# Mutating a nanobody against a bacterial Ap4A hydrolase

The target was a bacterial diadenosine tetraphosphate (Ap4A) hydrolase, with this sequence: MAQHPNPCEICARIEKIKAGTDAGFLAELPTGYAVLGDSQFFRGYTVFLCKKPAPDLEDLPPEFRFQFLREMSLVSAAVSKVIKPQKMNVESLGNMVPHLHFHLFPRRLSESEPTKPVWLCAPQGEEAEKWAFDAARDGELISQIRAEIAQVMR

The starting binder was a 124-residue nanobody: QVQLVESGGGSVQAGGSLRLSCAASGSVSRIKVMAWFRQAPGKGREGVAVISDGTFIYDAVKGRFTISQDNAKNTLYLQMNSLKPEDTAMYYCAASLFRPFIGQGILPESFSYWGQGTQVTVSS

Structure prediction before any mutation:
Amino acid sequence: MAQHPNPCEICARIEKIKAGTDAGFLAELPTGYAVLGDSQFFRGYTVFLCKKPAPDLEDLPPEFRFQFLREMSLVSAAVSKVIKPQKMNVESLGNMVPHLHFHLFPRRLSESEPTKPVWLCAPQGEEAEKWAFDAARDGELISQIRAEIAQVMR
Amino acid sequence: QVQLVESGGGSVQAGGSLRLSCAASGSVSRIKVMAWFRQAPGKGREGVAVISDGTFIYDAVKGRFTISQDNAKNTLYLQMNSLKPEDTAMYYCAASLFRPFIGQGILPESFSYWGQGTQVTVSS
Repeated sequence: MAQHPNPCEICARIEKIKAGTDAGFLAELPTGYAVLGDSQFFRGYTVFLCKKPAPDLEDLPPEFRFQFLREMSLVSAAVSKVIKPQKMNVESLGNMVPHLHFHLFPRRLSESEPTKPVWLCAPQGEEAEKWAFDAARDGELISQIRAEIAQVMR
Repeated sequence: QVQLVESGGGSVQAGGSLRLSCAASGSVSRIKVMAWFRQAPGKGREGVAVISDGTFIYDAVKGRFTISQDNAKNTLYLQMNSLKPEDTAMYYCAASLFRPFIGQGILPESFSYWGQGTQVTVSS
């Protein structure tokens, strides 16, 4: 199995999930964890975290790899059913943190720049704080996505 | 408003150690992530180490440097051991009040507050 830098941000997030201290936790699946993204500028933004700290898809054993991709697809479908976006952007870059993870960004025509890639238009720094996930405000969103993930995993 | 002031830089021979400090003031209770960056002449700023919510989440130098916090003093530290000439750079403390995207928090663009830097020079 390929190695990744230690410490690792994805591993740290998984430890919060295991400890029950991650307010954005959505679901544990056989190959990964689904969590709500810390920014909700793209409402419903979800991250699917691989349980194995492999840097690339081809570093996963084939059966695990295909299951990981299947589970990512199911999470994306669940989020899409709740949010009903114009398009789901599915991204796995990992240049800075190589531990496999997928970003799932619901995109809408109501955005100021709906045709630009996420990384060219998403708020950064202090301006992004007003979009921060809030457990009280976003509790219904979390419940809806959890329910849909449970349904698609049936 | 957060202000960051670095100290502890200087000149040292290869193999030596230095400890950098970053004193944070202002709205320090709002800080979510702190990091050390460095910039060698003619290069961009690169992330060295990152702490988010007290958890060490990135280390670019394979255990030679240790990032830590003293919350009572609102101070971030970088312990630099086994220094090499290639560690010569201006070292910056950085902070952000919000981390919007997992896996991206070590890019300079993700940080809103910066110190003025402290020079580290390692001679052979």

Residues are numbered sequentially along each chain, not by an antibody scheme. All structures and binding outcomes here were computed, not measured.

The site combined target helices, strands and loops. At the start, the binder's CDR3 reached the target's helical E9, I10 and R13, strand residues V47 and F105, loop residues D38, S39 and Y45, and the stretch from W119 to A132. CDR2 lay against the target's P7, E9 and K16, while R30 in CDR1 formed a salt bridge with the target's E129.

Every mutation was in the binder, and each variant was compared with the baseline, the best design up to that point.

## L97N

The predicted effect of L97N was stronger binding. In CDR3, leucine had only grazed the target's E129, whereas asparagine packed against it. A polar amide plausibly suited this charged neighbor better than a hydrocarbon did. Although the binder's S112 lost its hydrogen bond to the backbone of the target's E126, L97N entered the baseline.

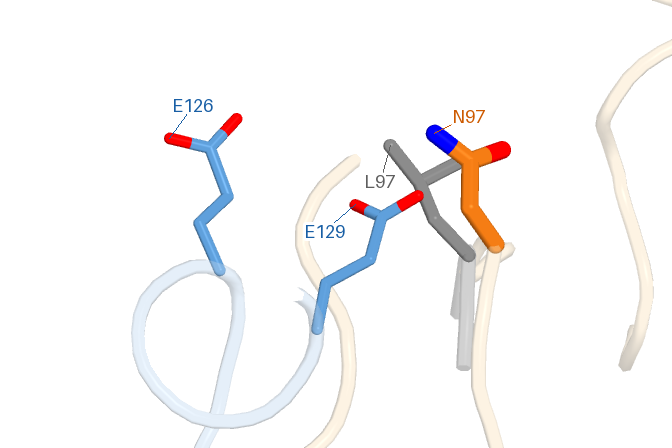
L97N beside the target's E126 and E129, with the old side chain in gray, the new one in orange and target residues in blue. In every panel, a dashed line is a polar contact in that particular model; a bond that most other predictions lack is treated as absent in the text.

## R99W

R99W came out as strongly unfavorable for predicted binding. This CDR3 arginine had packed against the target's E9 and formed a salt bridge with it. The variant could not be placed reliably on the target, so its contacts were unknown. Losing the positive charge and adding a rigid, bulky ring were both possible causes.

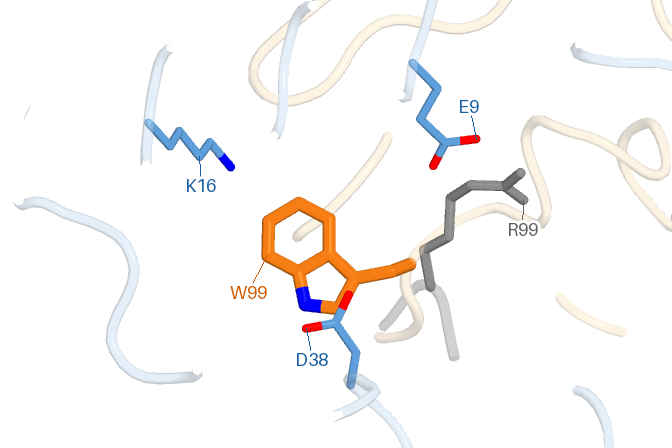
R99W laid onto the baseline pose, with the target's E9, K16 and D38.

## F98Q

Scoring F98Q suggested much poorer modelled binding. The CDR3 phenylalanine had spanned two parts of the target, the D38 and S39 loop and the A128 to A132 region. Glutamine gave no dependable pose, perhaps because a flexible polar chain could not replace the ring's broad packing face.

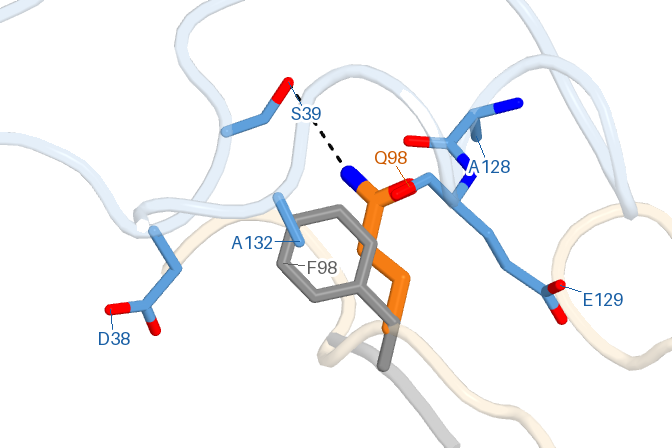
F98Q with the target's D38, S39, A128, E129 and A132.

## I102F

In the computational screen, I102F was predicted to weaken binding greatly. The CDR3 isoleucine had nestled among the target's E9, I10, R13 and V47. Phenylalanine kept those neighbors and also reached L49 and H103, so the contacts alone did not explain the drop. The ring may have crowded the pocket, and touching more residues need not mean fitting better.

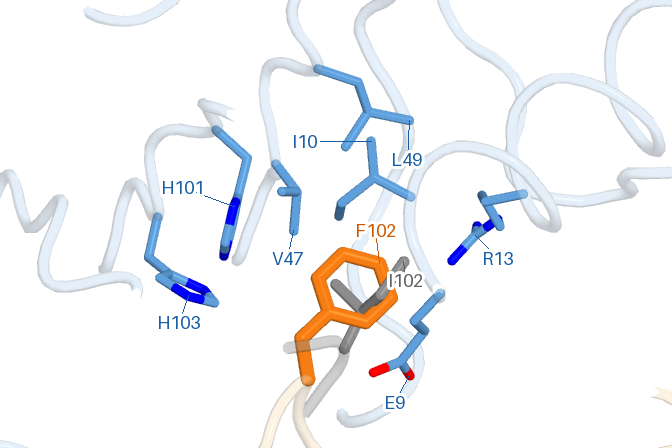
I102F among the target's E9, I10, R13, V47, L49, H101 and H103.

## I57L+G103L

The predicted effect of I57L+G103L was far weaker binding. I57 in CDR2 had packed on the target's E9, and the backbone of G103 in CDR3 had hydrogen-bonded to that same glutamate. No trustworthy pose emerged. Glycine permits close approaches and backbone angles that leucine does not, making G103L a suspect, but the pair could not be separated here.

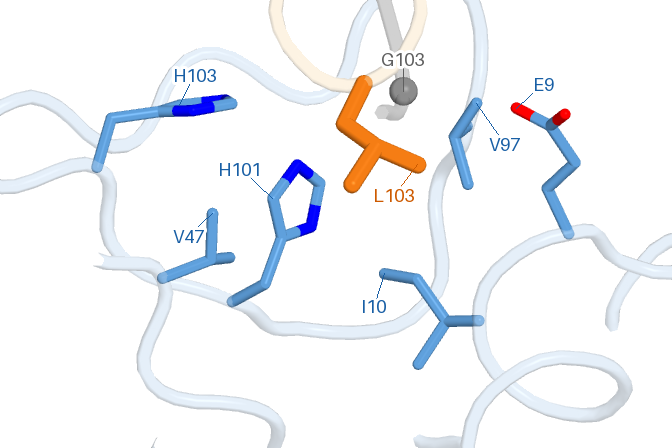
G103L with the target's E9, I10, V47, V97, H101 and H103.

## F101A

For F101A, the computed effect on binding was highly unfavorable. In the baseline, this CDR3 ring lay against the target's S39, Y45, F105, W119 and A122, a largely aromatic and nonpolar patch. Alanine left the binder without a convincing placement, probably because a methyl group could fill little of that space.

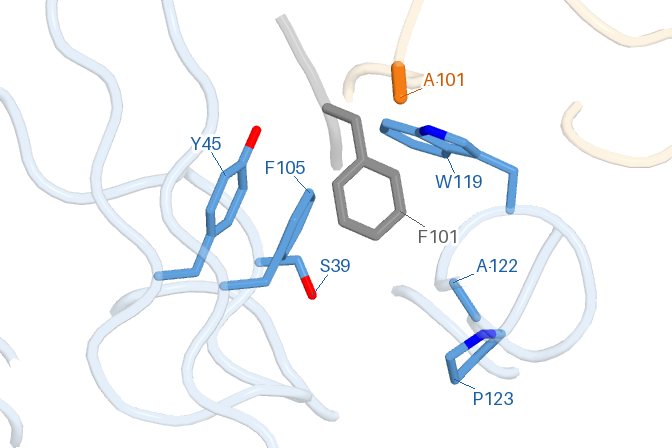
F101A laid onto the baseline pose, with the target's S39, Y45, F105, W119, A122 and P123.

## Q104M

Scoring Q104M suggested that predicted binding was essentially unchanged. The CDR3 glutamine had rested on the target's W119, and methionine kept that contact while also reaching Q124. The two side chains are similar in length and flexibility, and the amide apparently contributed nothing that methionine could not make up for. The baseline kept Q104.

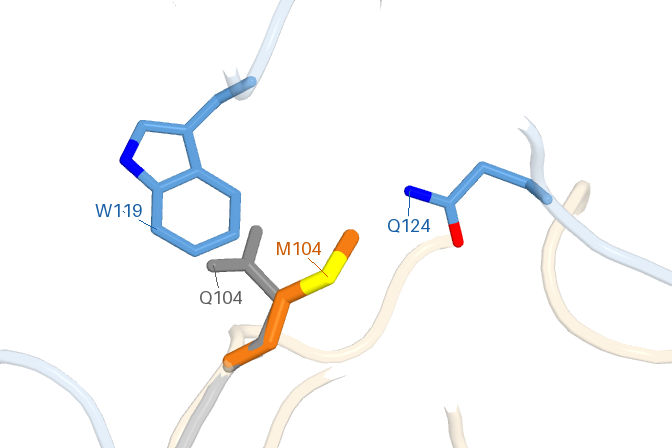
Q104M beside the target's W119 and Q124.

## F101L

The screen predicted that F101L would weaken binding sharply. Leucine preserved hydrophobic character at the patch around the target's Y45, F105 and W119, yet it too gave no reliable pose. Together with F101A, this implied that the patch needed the size or flat shape of phenylalanine as well as a nonpolar partner.

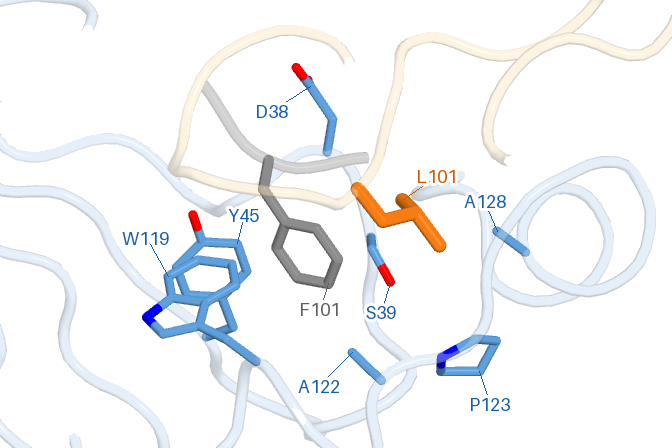
F101L laid onto the baseline pose, with the target's D38, S39, Y45, W119, A122, P123 and A128.

## F56M+G103V

The expected effect of F56M+G103V was much weaker binding. F56 in CDR2 had packed on the target's P7, while G103 supplied its backbone hydrogen bond to E9. The variant's placement was too uncertain to read contacts from. Either removing the ring or forcing a branched side chain into the glycine position could have been responsible.

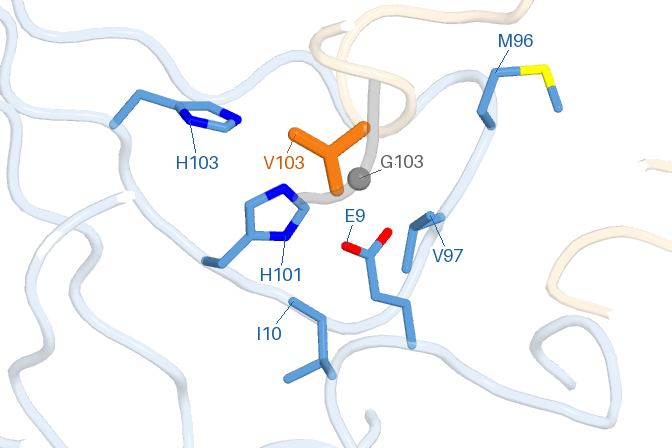
G103V with the target's E9, I10, M96, V97, H101 and H103.

## F98Y+S110T

F98Y+S110T registered as very unfavorable for modelled binding. Tyrosine hydrogen-bonded to the target's S39 and reached W131, but lost phenylalanine's contact with D38. Farther along CDR3, S110 had hydrogen-bonded to the target's Q124, which threonine only brushed. The binder's N97 also gained a hydrogen bond to the target's E129. With gains and losses mixed, the contacts did not account for so large a decline, and neither mutation could be singled out.

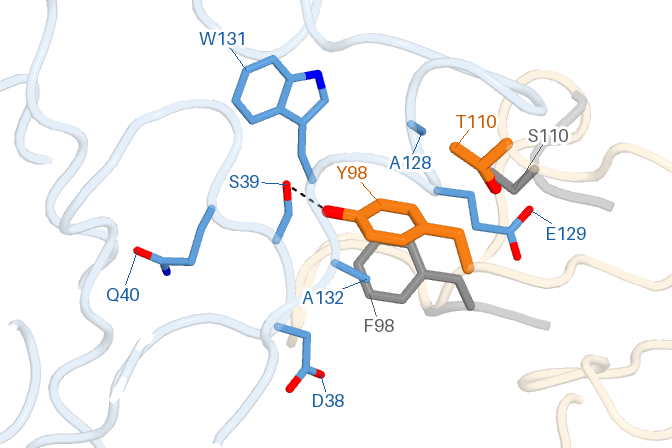
F98Y+S110T, shown with the target's D38, S39, Q40, A128, E129, W131 and A132.

## I57L+Q104Y

Scoring I57L+Q104Y pointed to better predicted binding. Residue 104 left the target's W119, and its new tyrosine packed on the strand residues H103 and F105 while hydrogen-bonding to E91. L57 made no persistent target contact, where isoleucine had touched E9.

The pose also shifted. The binder's F56 and D59 left the target's P7, with F56 settling on M96 and V97, and the binder's F101 exchanged W119 for V118. A ring tipped with a hydroxyl seemed well matched to aromatic residues beside a carboxylate, although neither mutation was tested alone. Both joined L97N in the baseline. Since I57L was tolerated here, G103L became the likelier cause of the earlier I57L+G103L result.

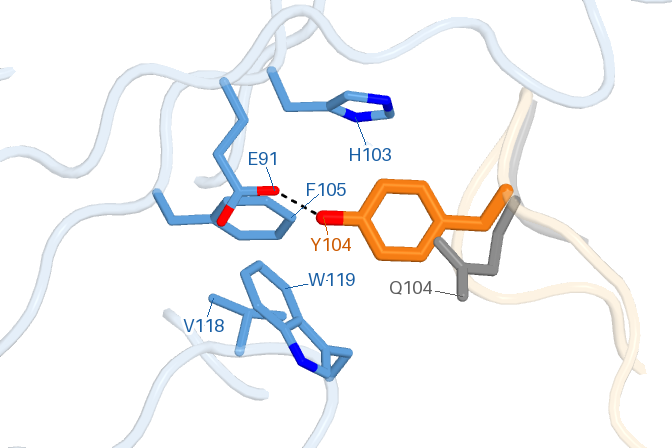
Q104Y with the target's E91, H103, F105, V118 and W119.

## P100G

In the screen, P100G was predicted to weaken binding severely. This CDR3 proline had formed a backbone-to-backbone hydrogen bond with the target's S39, and the variant found no well-defined pose. Glycine retains the carbonyl needed for such a bond, so the more probable loss was the proline ring's control of loop shape.

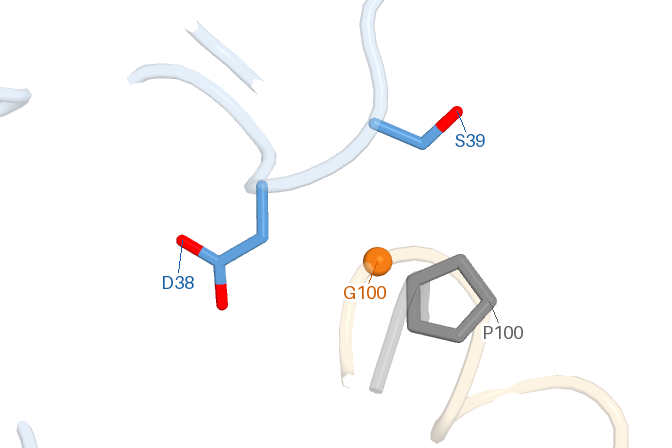
P100G laid onto the baseline pose, with the target's D38 and S39.

## I102V+E109D

The modelled effect of I102V+E109D was far weaker binding. I102 had packed among the target's E9, I10, R13 and V47, and its backbone now hydrogen-bonded to H103. E109, also in CDR3, had rested against the target's Q124. Each mutation shortened a side chain by one carbon, and no credible pose resulted. An underfilled pocket at 102 or lost reach at 109 could have explained it.

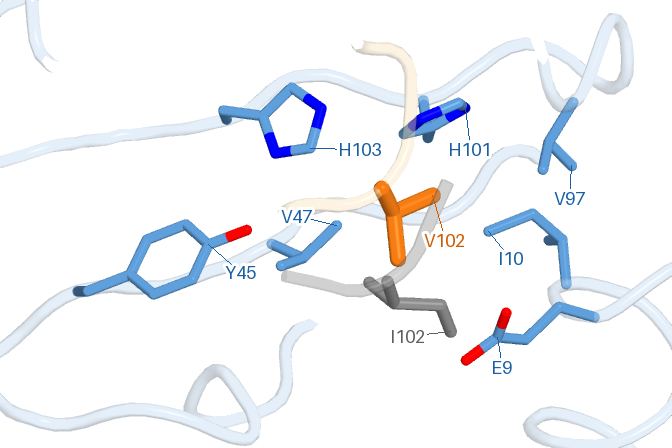
I102V with the target's E9, I10, Y45, V47, V97, H101 and H103.

## G54N+G103A

The computed effect of G54N+G103A on binding was strongly unfavorable. G54 in CDR2 had skimmed the target's P7, C8, E9 and A12, and G103 still hydrogen-bonded to E9. The variant could not be positioned with confidence. Leucine, valine and now alanine at 103 had all accompanied large predicted losses, suggesting little tolerance for any side chain, though each came with a second mutation.

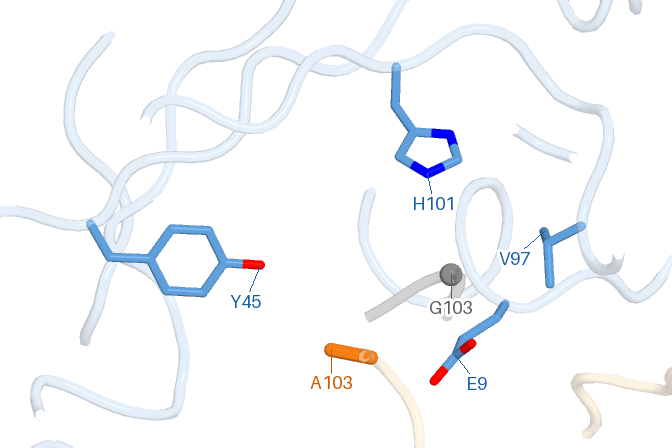
G103A laid onto the baseline pose, with the target's E9, Y45, V97 and H101.

## P100A

Scoring P100A suggested much poorer computed binding. The binder adopted a different pose, in which alanine packed on the target's Y45 and the backbone hydrogen bond to S39 was gone. Alanine is less flexible than glycine but still lacks proline's ring, supporting the idea that the ring held CDR3 in a suitable shape.

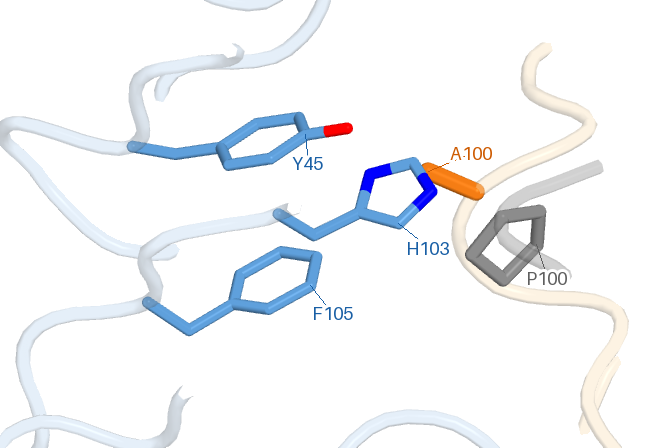
P100A, with the old binder laid onto the new pose, beside the target's Y45, H103 and F105.

## L57Y+P100M

The screen predicted that L57Y+P100M would weaken binding greatly. L57 had made no lasting target contact, whereas P100 had held the backbone link to the target's S39. No reliable pose was obtained. The single mutations at 100 suggested that losing proline was enough to explain this, leaving the effect of L57Y unknown.

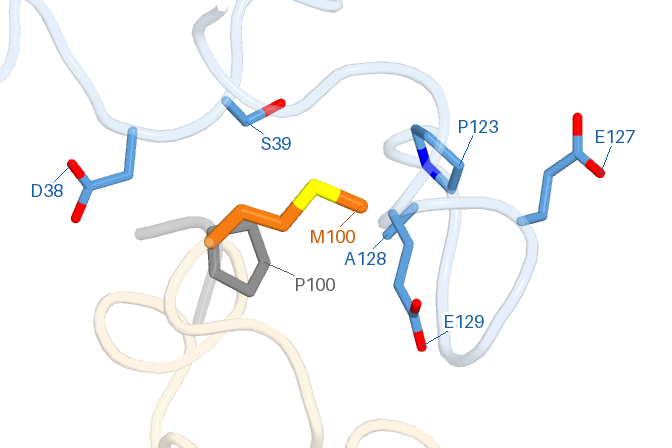
P100M laid onto the baseline pose, with the target's D38, S39, P123, E127, A128 and E129.

## The final design

The best design overall carried I57L+L97N+Q104Y. It was predicted to bind better than the start, and its modelled interface was moderately confident.

Its sequence was: QVQLVESGGGSVQAGGSLRLSCAASGSVSRIKVMAWFRQAPGKGREGVAVISDGTFLYDAVKGRFTISQDNAKNTLYLQMNSLKPEDTAMYYCAASNFRPFIGYGILPESFSYWGQGTQVTVSS

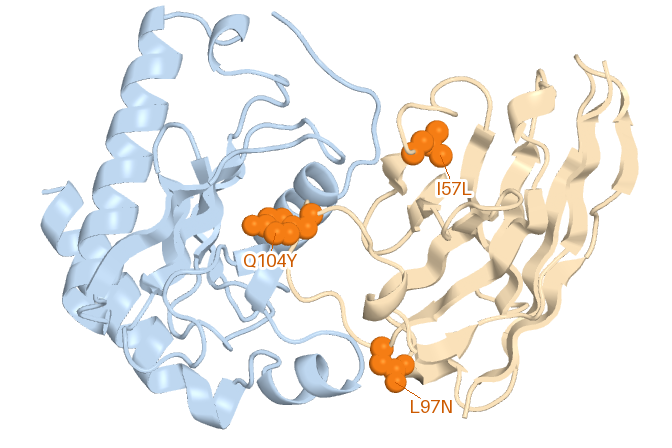
The whole final complex, with the target in pale blue, the binder in pale orange and the side chains that differ from the start as orange spheres.

## What this target wants from a binder

The predictions favored an interface carried by binder residues 98 to 104 in CDR3. They preferred phenylalanine at 98, between the target's S39 loop and A128 region, and at 101, against Y45 and F105. They also favored arginine at 99 to pair with the target's E9, proline at 100 for the backbone link to S39, and isoleucine at 102 beside I10 and V47. Glycine at 103 looked important, although that evidence came only from paired mutations.

The predicted gains came at the ends of this stretch: polar asparagine at 97 near the target's E129, and tyrosine at 104, introduced with L57, facing E91, H103 and F105. Farther out, the binder's F56 and Y58 packed on the target's M96, and its E109 and S110 met Q124. Salt bridges from the binder's R30 and D53 to the target's E129 and K16 persisted but went untested, as did the potentially repulsive closeness of the binder's K32 to K16.

The predictions argued against shrinking or removing the rings at 98 and 101, replacing R99 with a bulky neutral residue, giving up P100, enlarging I102 to an aromatic and, more tentatively, adding any side chain at 103.